The target is the chemotaxis protein CheW from Aquitalea.

Target sequence: MTEQHTSPDTEYLCFQLGTQYFACNILQVREILQYQRPTTIPQMPGFIHGVMNLRGSVLPVIDLAQRLGHGSGRVLRRSCIVIVETTASSGQDLGLLVDAVHEVISLPAADIMPPPPFGNPIRPDFIAGMAMQDGRHILLLNMEQVLSLEEMIGLAKPGVEQIKAAITGAVN

Starting minibinder sequence: SNMTREEIKAKYRKLFEKYIKMLKETLKMYNDVRDSSPSEENEKIFKELKKKINKLLKLIRDADKMIQ

Co-folded model of the target and the binder:
């Protein structure tokens, strides 16, 4: 392999929500897990699908479609939980419910375009850009904004300590 | 021998690219098995591919840390 293309591409994990394709930076992805039904917590915001135990740690599972304002997520035979960590999650692992995981794509910065307006209300600060791959549009997610724990806890409303305990599963 | 910092980074850039290529290949196989007819053999292969994917994700993150 030659070194003539020295500008680094960024690697993205592509996944599906409904009929739309999304991606996030591969370096934010910890694991890809087959769906396991998490424990639901009825008084949490709707985009909190539930909590799960992963190797002794309890972590929230986010209904990503609902977080994005892109309908409600469904549990399908091919559904996955993608475990991610971002700076905005303060080192907390979070699970993302997605309809399917697809390929990794490599994108130079020059191939990333501004997203067009959509008919559904995905907040512009959740979208880092758009790319074209194999004749389809892929929305690149700004995971630092999508997964801001401070914002997500604030949307849950009552006392922050009670919400933090419910999200983290802490009883101590 | 003592490698320079730039030699270490170059080594890990090559490993990073290798692991990305392997991840792309493994994800393709994972999705092909996901889309094929169910069988006991395919379920076993599916589980092994998932393990390989997760190992590669860790190796990619580790290589990136060495490039910094």
């Amino acid at each position: 392999m030659t070194e003539q293309h020295t500008s680094p591409d960024t690697e993205y994990l592509c996944f599906q929500l409904g009929t739309q394709y999304f991606a996030c930076n591969i370096l934010q992805v910890r694991e890809i897990l087959q769906y396991q039904r998490p424990t639901t917590i009825p008084q949490m915001p709707g985009f909190i699908h539930g909590v799960m135990n992963l190797r002794g740690s309890v972590l929230p599972v986010i209904d990503l479609a609902q977080r994005l304002g892109h309908g409600s997520g469904r549990v399908l035979r091919r559904s996955c939980i993608v475990i991610v960590e971002t700076t905005a999650s303060s080192g907390q692992d979070l699970g993302l419910l997605v309809d399917a995981v697809h390929e990794v794509i490599s994108l130079p910065a020059a191939d990333i375009m501004p997203p067009p307006p959509f008919g559904n209300p995905i907040r512009p600060d959740f979208i880092a850009g758009m790319a074209m791959q194999d004749g389809r549009h892929i929305l690149l997610l700004n995971m630092e904004q999508v997964l801001s724990l401070e914002e997500m806890i604030g949307l849950a409303k009552p006392g922050v300590e009670q919400i933090k305990a419910a999200i983290t599963g802490a009883v101590n | 021998s003592n490698m320079t910092r730039e030699e270490i980074k170059a080594k890990y850039r090559k490993l990073f690219e290798k692991y990305i290529k392997m991840l792309k290949e493994t994800l393709k196989m994972y999705n092909d098995v996901r889309d094929s007819s169910p069988s006991e053999e395919n379920e076993k292969i599916f589980k092994e591919l998932k393990k390989k994917i997760n190992k590669l994700l860790k190796l990619i993150r580790d290589a990136d840390k060495m490039i910094q």

All structures and effects described here come from computed predictions of the interface, not from measurements.

## Round 1: Leu57Asn

The Leu57Asn variant is predicted to be a far worse binder of CheW than the starting design, our baseline. In the baseline, Leu57 on the binder's second helix rests against target Ile26, Val29, Glu31 and Ile32, a largely hydrophobic patch. The variant cannot be placed on the target with confidence, so its new contacts are unknown.

Asparagine is close to leucine in shape, but its amide needs hydrogen-bond partners to replace the water it loses on burial. These nonpolar side chains offer none, which probably explains the drop. Leu57 stays.

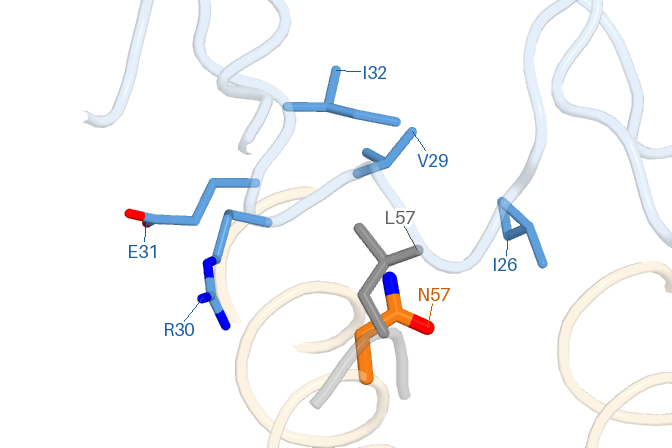
Leu57Asn laid onto the baseline's pose, with the old side chain in gray, the new one in orange, and target Ile26, Val29, Arg30, Glu31 and Ile32 in blue. Dashes in these pictures mark polar contacts in a single prediction; the description keeps to bonds found in a majority of the models.

## Round 2: Asn31Tyr and Arg34Lys

With Asn31Tyr and Arg34Lys together on the first helix, the design looks like a worse binder than the baseline in the prediction. Binder Asn31 only grazes target Val101, His102 and Glu103, whereas tyrosine lies against target His102 and Arg78 and hydrogen-bonds to the latter. Binder Arg34 sits beside target Arg78 and hydrogen-bonds to the backbone of target Val101. Lysine stays against Arg78 but bonds through backbone atoms with target Arg77 and Arg78.

The tyrosine may be too bulky, and lysine still puts a positive charge beside a positive loop. Their separate effects are unknown, and neither is kept.

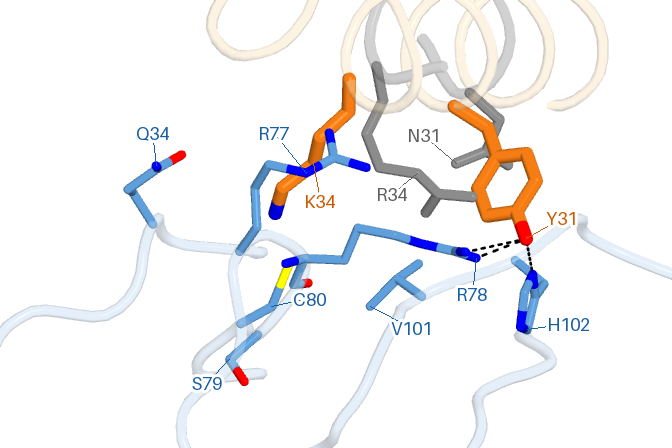
Asn31Tyr and Arg34Lys, with target residues including Arg77, Arg78, Val101 and His102.

## Round 3: Leu27Ile

Next is Leu27Ile on the binder's first helix, and the computed verdict is an improved binder. The leucine only brushes target Leu13 and the strand from Val101 to Val104, while isoleucine settles against Val101. Nearby, binder Asn31 gains a hydrogen bond to the backbone of target His102, and binder Arg34 loses its bond to the Val101 backbone.

Isoleucine has the same atoms as leucine but branches at the beta carbon, closer to the main chain. That shape may let the helix sit more snugly on the strand. Ile27 joins the baseline.

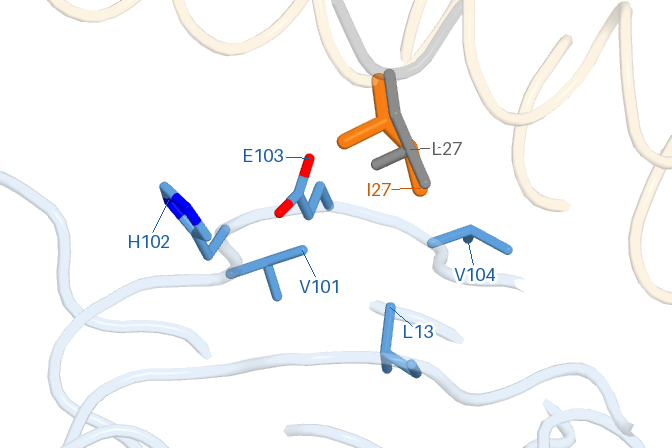
Leu27Ile, with target Leu13 and Val101 through Val104.

## Round 4: Arg34Leu

For Arg34Leu, predicted binding is sharply up. Near the end of the first helix, binder Arg34 presses against target Arg78, bringing like charges together. Leucine gives up that contact and keeps the backbone hydrogen bond with target Arg77.

No new contact appears, so the likeliest source of the gain is relief from repulsion. Removing an unfavorable interaction can matter as much as adding a favorable one. Leu34 is carried forward.

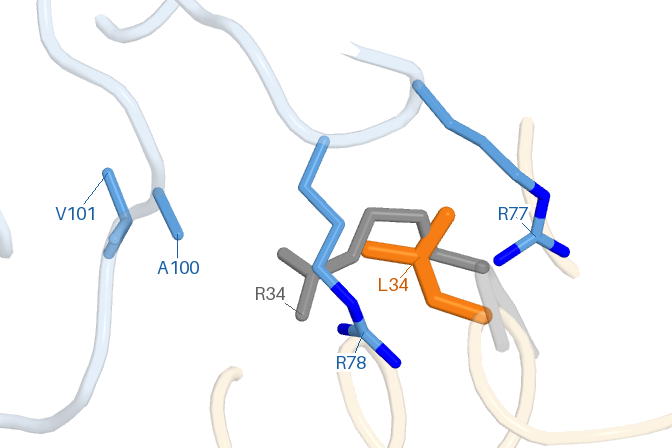
Arg34Leu, with target Arg77, Arg78, Ala100 and Val101.

## Round 5: Lys24Thr

Against CheW, the Lys24Thr variant is expected to bind far worse than the baseline. From the first helix, binder Lys24 lies along target Val104 and Ile105 and hydrogen-bonds to Ser106. Threonine scarcely reaches Val104, and the bond from binder Asn31 to the target His102 backbone also disappears.

Lysine offers a long hydrocarbon stem for packing and a charged tip for polar contacts. Threonine seems too short to do either job here, so Lys24 stays.

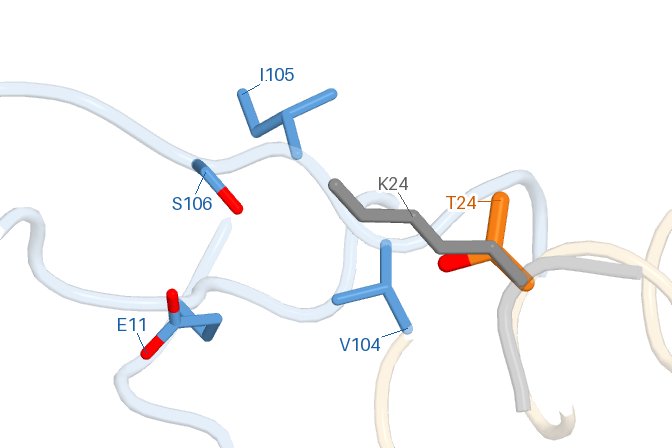
Lys24Thr, with target Glu11, Val104, Ile105 and Ser106.

## Round 6: Asp35Trp

As modelled, the Asp35Trp variant looks like a much poorer binder than the baseline. Binder Asp35, at the end of the first helix, forms a salt bridge with target Arg78. Tryptophan leans on the same arginine but cannot pair with it as an opposite charge.

Aromatic rings often stack well on arginine, yet here that contact appears to be a poor substitute for the carboxylate. This fits round 4 in suggesting that charge matters near Arg78. Asp35 is retained.

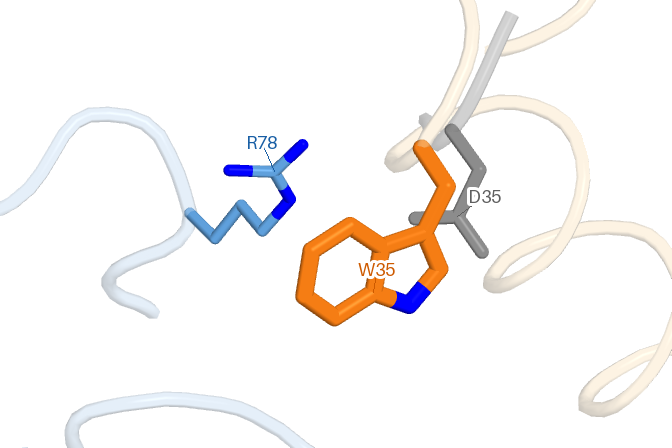
Asp35Trp, with target Arg78.

## Round 7: Glu17Ala

The mutation is Glu17Ala, and the prediction is an equivalent binder. Neither glutamate nor alanine at this first-helix position keeps in contact with the target. Alanine suits helices well, so trimming the side chain presumably disturbs little. The baseline keeps Glu17.

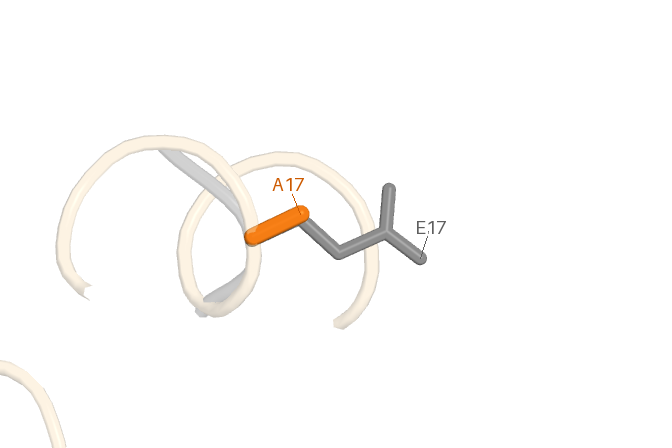
Glu17Ala, with no target residue close enough to be drawn.

## Round 8: Glu41Lys

With Glu41Lys, computed binding is flat. Binder position 41 lies near the start of the second helix and has no lasting contact with the target in either form. Even a full charge reversal goes unnoticed, which suggests that the earlier charge effects are local. The mutation is not kept.

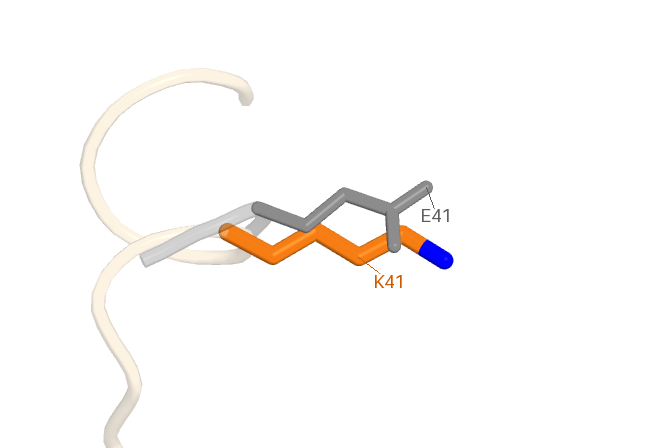
Glu41Lys, with no target residue near enough to show.

## Round 9: Leu34Tyr

The Leu34Tyr variant is predicted to bind the target less well than the baseline. Tyrosine preserves the backbone hydrogen bond that binder Leu34 makes with target Arg77. It also adds a bond to that residue's backbone and packs against target Arg77 and Arg78.

These added contacts do not explain the decline. Perhaps fitting a large, rigid ring against the loop costs more than the contacts return. Leu34 stays.

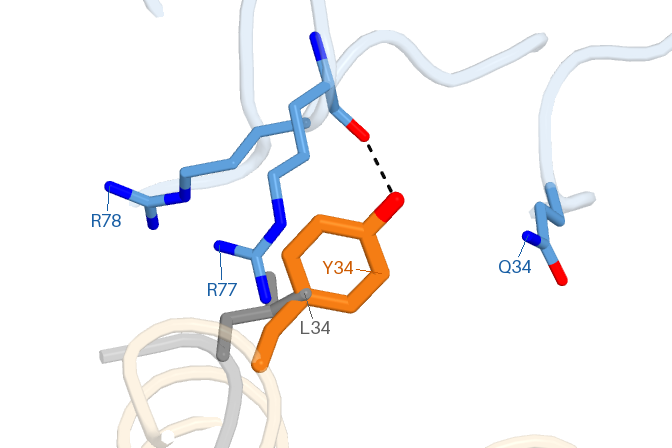
Leu34Tyr, with target Gln34, Arg77 and Arg78.

## Round 10: Ser36Asp

In the prediction, Ser36Asp looks like neither a better nor a worse binder than the baseline. Binder Ser36, in the loop between the helices, only skims target Arg77, and aspartate does the same. No salt bridge forms, probably because the carboxylate is not held close enough to the arginine's charged end. Ser36 remains.

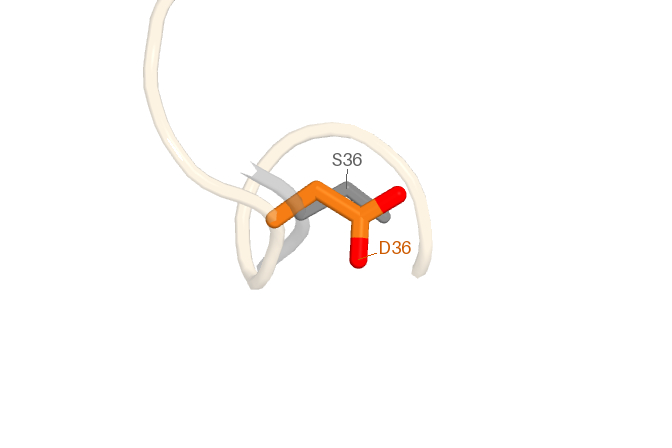
Ser36Asp, with no target residue within drawing range.

## Round 11: Phe46Leu and Lys50Met

This round pairs Phe46Leu and Lys50Met on the second helix, and the modelled verdict is an improved binder. Binder Phe46 has no persistent target contact, while leucine lightly touches target Gln34 and Arg77. Binder Lys50 hydrogen-bonds to target Gln34, whereas methionine packs against target Ile32. Target Arg77 also gains partners: binder Leu34 and Pro38 now rest against it, and binder Glu43 forms a salt bridge with it.

Methionine plausibly extends the hydrophobic contact around Ile32, and the smaller residue at position 46 may let this end of the binder approach the target loop. Neither mutation is tried alone, so the credit belongs to the pair. Both enter the baseline.

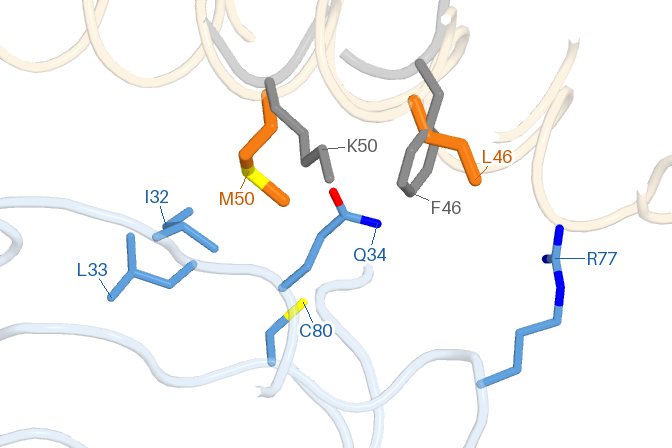
Phe46Leu and Lys50Met, with target Ile32, Leu33, Gln34, Arg77 and Cys80.

## Round 12: Asn54Ser

The call for Asn54Ser is that predicted binding holds level. On the second helix, binder Asn54 sits against target Glu31 and hydrogen-bonds to the backbone of target Ile32, and serine does both as well. A small polar side chain able to reach the backbone seems sufficient.

Binder Met50 also picks up contact with target Leu33, and binder Ile53 with target Ile32, without evident benefit. The baseline keeps Asn54.

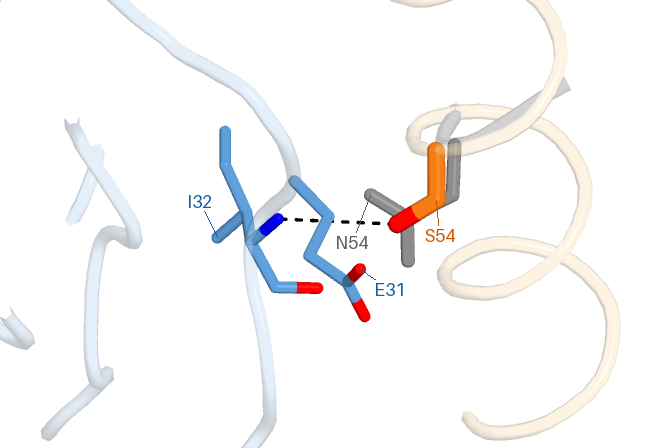
Asn54Ser, with target Glu31 and Ile32.

## Round 13: Leu34Ile

The Leu34Ile variant is computed to be about as good a binder of CheW as the baseline. Binder Leu34 by now lies against target Arg77 and Arg78 and has its backbone hydrogen bond with Arg77. Isoleucine reproduces all of this, and binder Asn31 gains a hydrogen bond to Arg78.

Taken with the other variants at position 34, this suggests a preference for a medium-sized, uncharged aliphatic side chain, however it branches. Leu34 is retained.

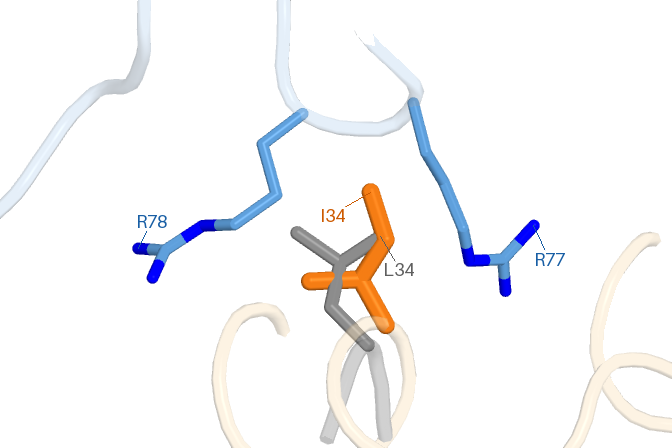
Leu34Ile, with target Arg77 and Arg78.

## Round 14: Ile27Val

The Ile27Val variant looks on a par with the baseline in predicted binding. Binder Ile27 contacts target Val101, while the shorter valine rests on target Glu103. Elsewhere, binder Lys24 gains contact with target Ile105, and binder Phe16 loses contact with target Glu11.

Valine and isoleucine are both beta-branched, unlike the original leucine, so branching may matter more than size here. Ile27 stays.

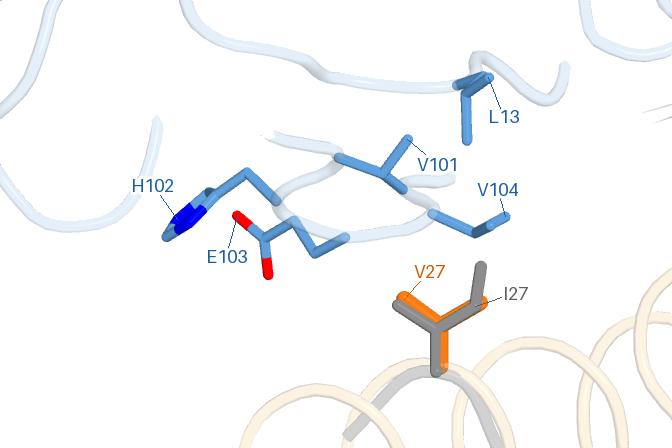
Ile27Val, with target Leu13 and Val101 through Val104.

## Round 15: Met50Leu and Asp64His

Met50Leu and Asp64His come together on the second helix, and the predicted result is an equivalent binder. Leucine at binder position 50 keeps methionine's contact with target Ile32 and also reaches target Gln34. Histidine at position 64 lies against target Leu27, just as aspartate does.

The simplest reading is that both replacements preserve the packing that matters, although opposing effects could be cancelling. Neither is carried forward.

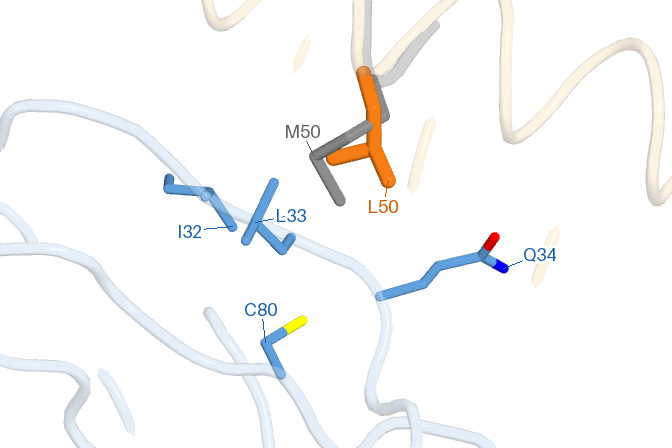
Met50Leu, with target Ile32, Leu33, Gln34 and Cys80.

## Round 16: Lys11Leu and Ile20Met

For Lys11Leu with Ile20Met, both on the first helix, modelled binding is essentially unchanged. Binder position 11 makes no stable target contact before or after, and methionine at position 20 meets target Glu11 as isoleucine does. Binder Lys24 gains a salt bridge with that glutamate, while binder Phe16 loses its contact with it and binder Ile27 slips off target Val101.

These gains and losses may roughly balance. The baseline is unchanged.

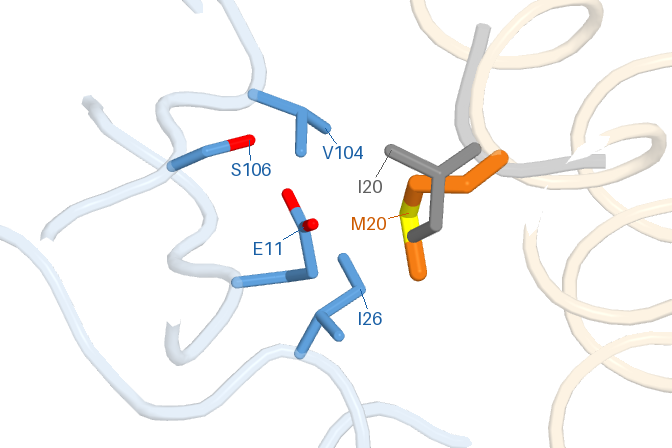
Ile20Met, with target Glu11, Ile26, Val104 and Ser106.

## Round 17: Ile67Asn

The Ile67Asn variant is expected to bind the target about as well as the baseline. Binder position 67, at the far end of the second helix, has no settled target contact with either side chain. Compare round 1, where a similar change from hydrophobic to polar is very costly: the difference probably lies in whether the residue is buried against the target. Ile67 remains.

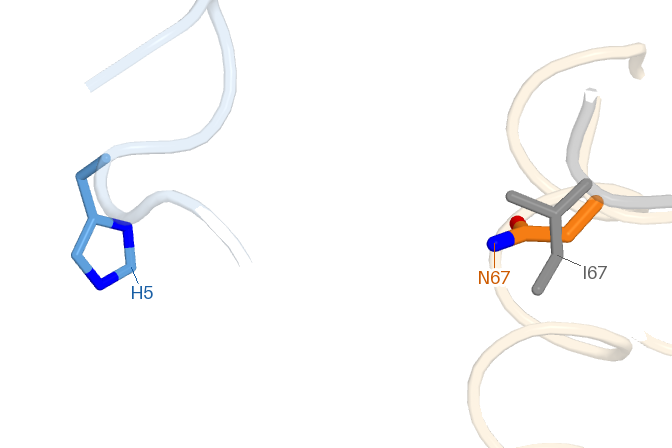
Ile67Asn, with target His5.

## Round 18: Lys47Ala

As computed, Lys47Ala looks like no stronger or weaker a binder than the baseline. Binder Lys47, on the second helix, makes only glancing contact with target Gln34, as does alanine. Unlike binder Lys24, this lysine appears to contribute little through its length or charge. The mutation is not adopted.

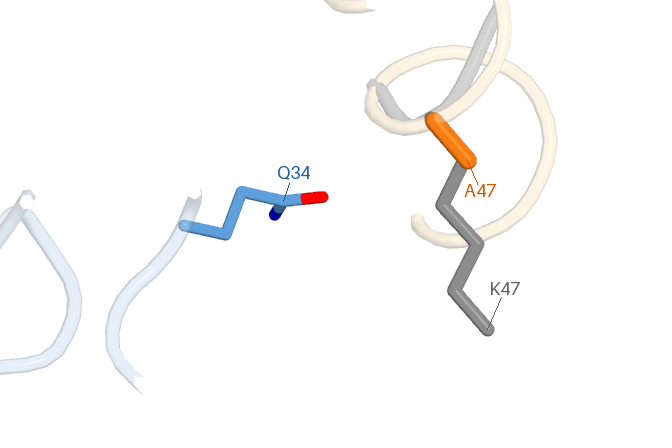
Lys47Ala, with target Gln34.

## Round 19: Arg13Ala

The mutation is Arg13Ala, and the computed verdict is a comparable binder. Neither side chain at this first-helix position engages the target consistently, so there is presumably little to lose. The baseline keeps Arg13.

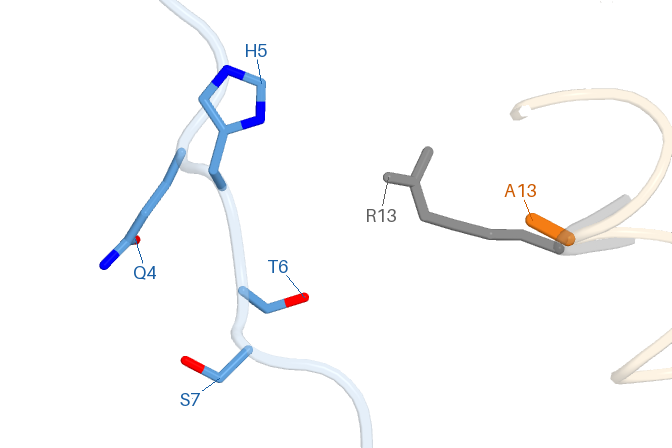
Arg13Ala, with target Gln4, His5, Thr6 and Ser7.

## The best design and what CheW favors

The best design is the baseline set in round 11, carrying Leu27Ile, Arg34Leu, Phe46Leu and Lys50Met. It is predicted to bind far better than the starting design, and its interface is modelled with confidence.

Final sequence: SNMTREEIKAKYRKLFEKYIKMLKETIKMYNDVLDSSPSEENEKILKELMKKINKLLKLIRDADKMIQ

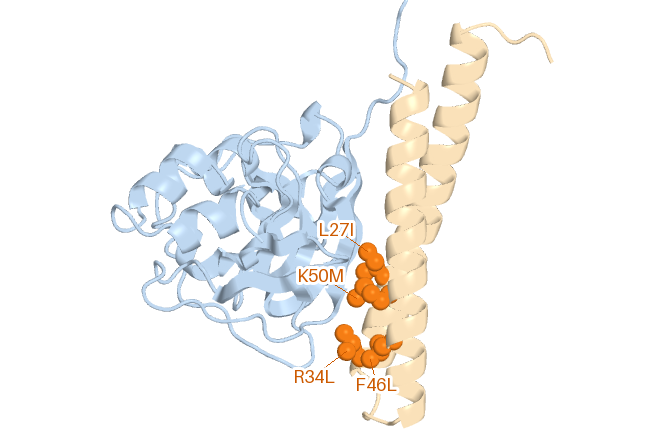
The whole final complex, with the target in pale blue, the binder in pale orange and the side chains that differ from the start as orange spheres.

The predictions favor a binder whose second helix covers the target patch of Ile26, Val29 and Ile32 with nonpolar side chains. That means leucine at binder position 57 and methionine, or probably leucine, at 50, tested only alongside Leu46. Between them, asparagine or serine at 54 can hydrogen-bond to the target backbone. Binder Arg61 also bonds to the backbone, at target Val29 and Arg30, though its importance is untested.

Along the target strand from Val101 to Ser106, they favor a beta-branched hydrophobic residue at binder position 27 and the long reach of lysine at 24, with Asn31 bonding to the strand's backbone. The flanking contacts, from binder positions 16 and 20 to target Glu11 and from 64 to target Leu27, appear more forgiving.

At the target's Arg77 and Arg78 loop, they favor leucine or isoleucine at binder position 34 and acidic residues placed to form salt bridges, as Asp35 and Glu43 are. The things to avoid are a positive charge or a bulky ring at 34, tryptophan in place of the acid at 35, a short side chain at 24 and a polar one at 57. Single mutations at positions with little or no target contact leave predicted binding about where it is.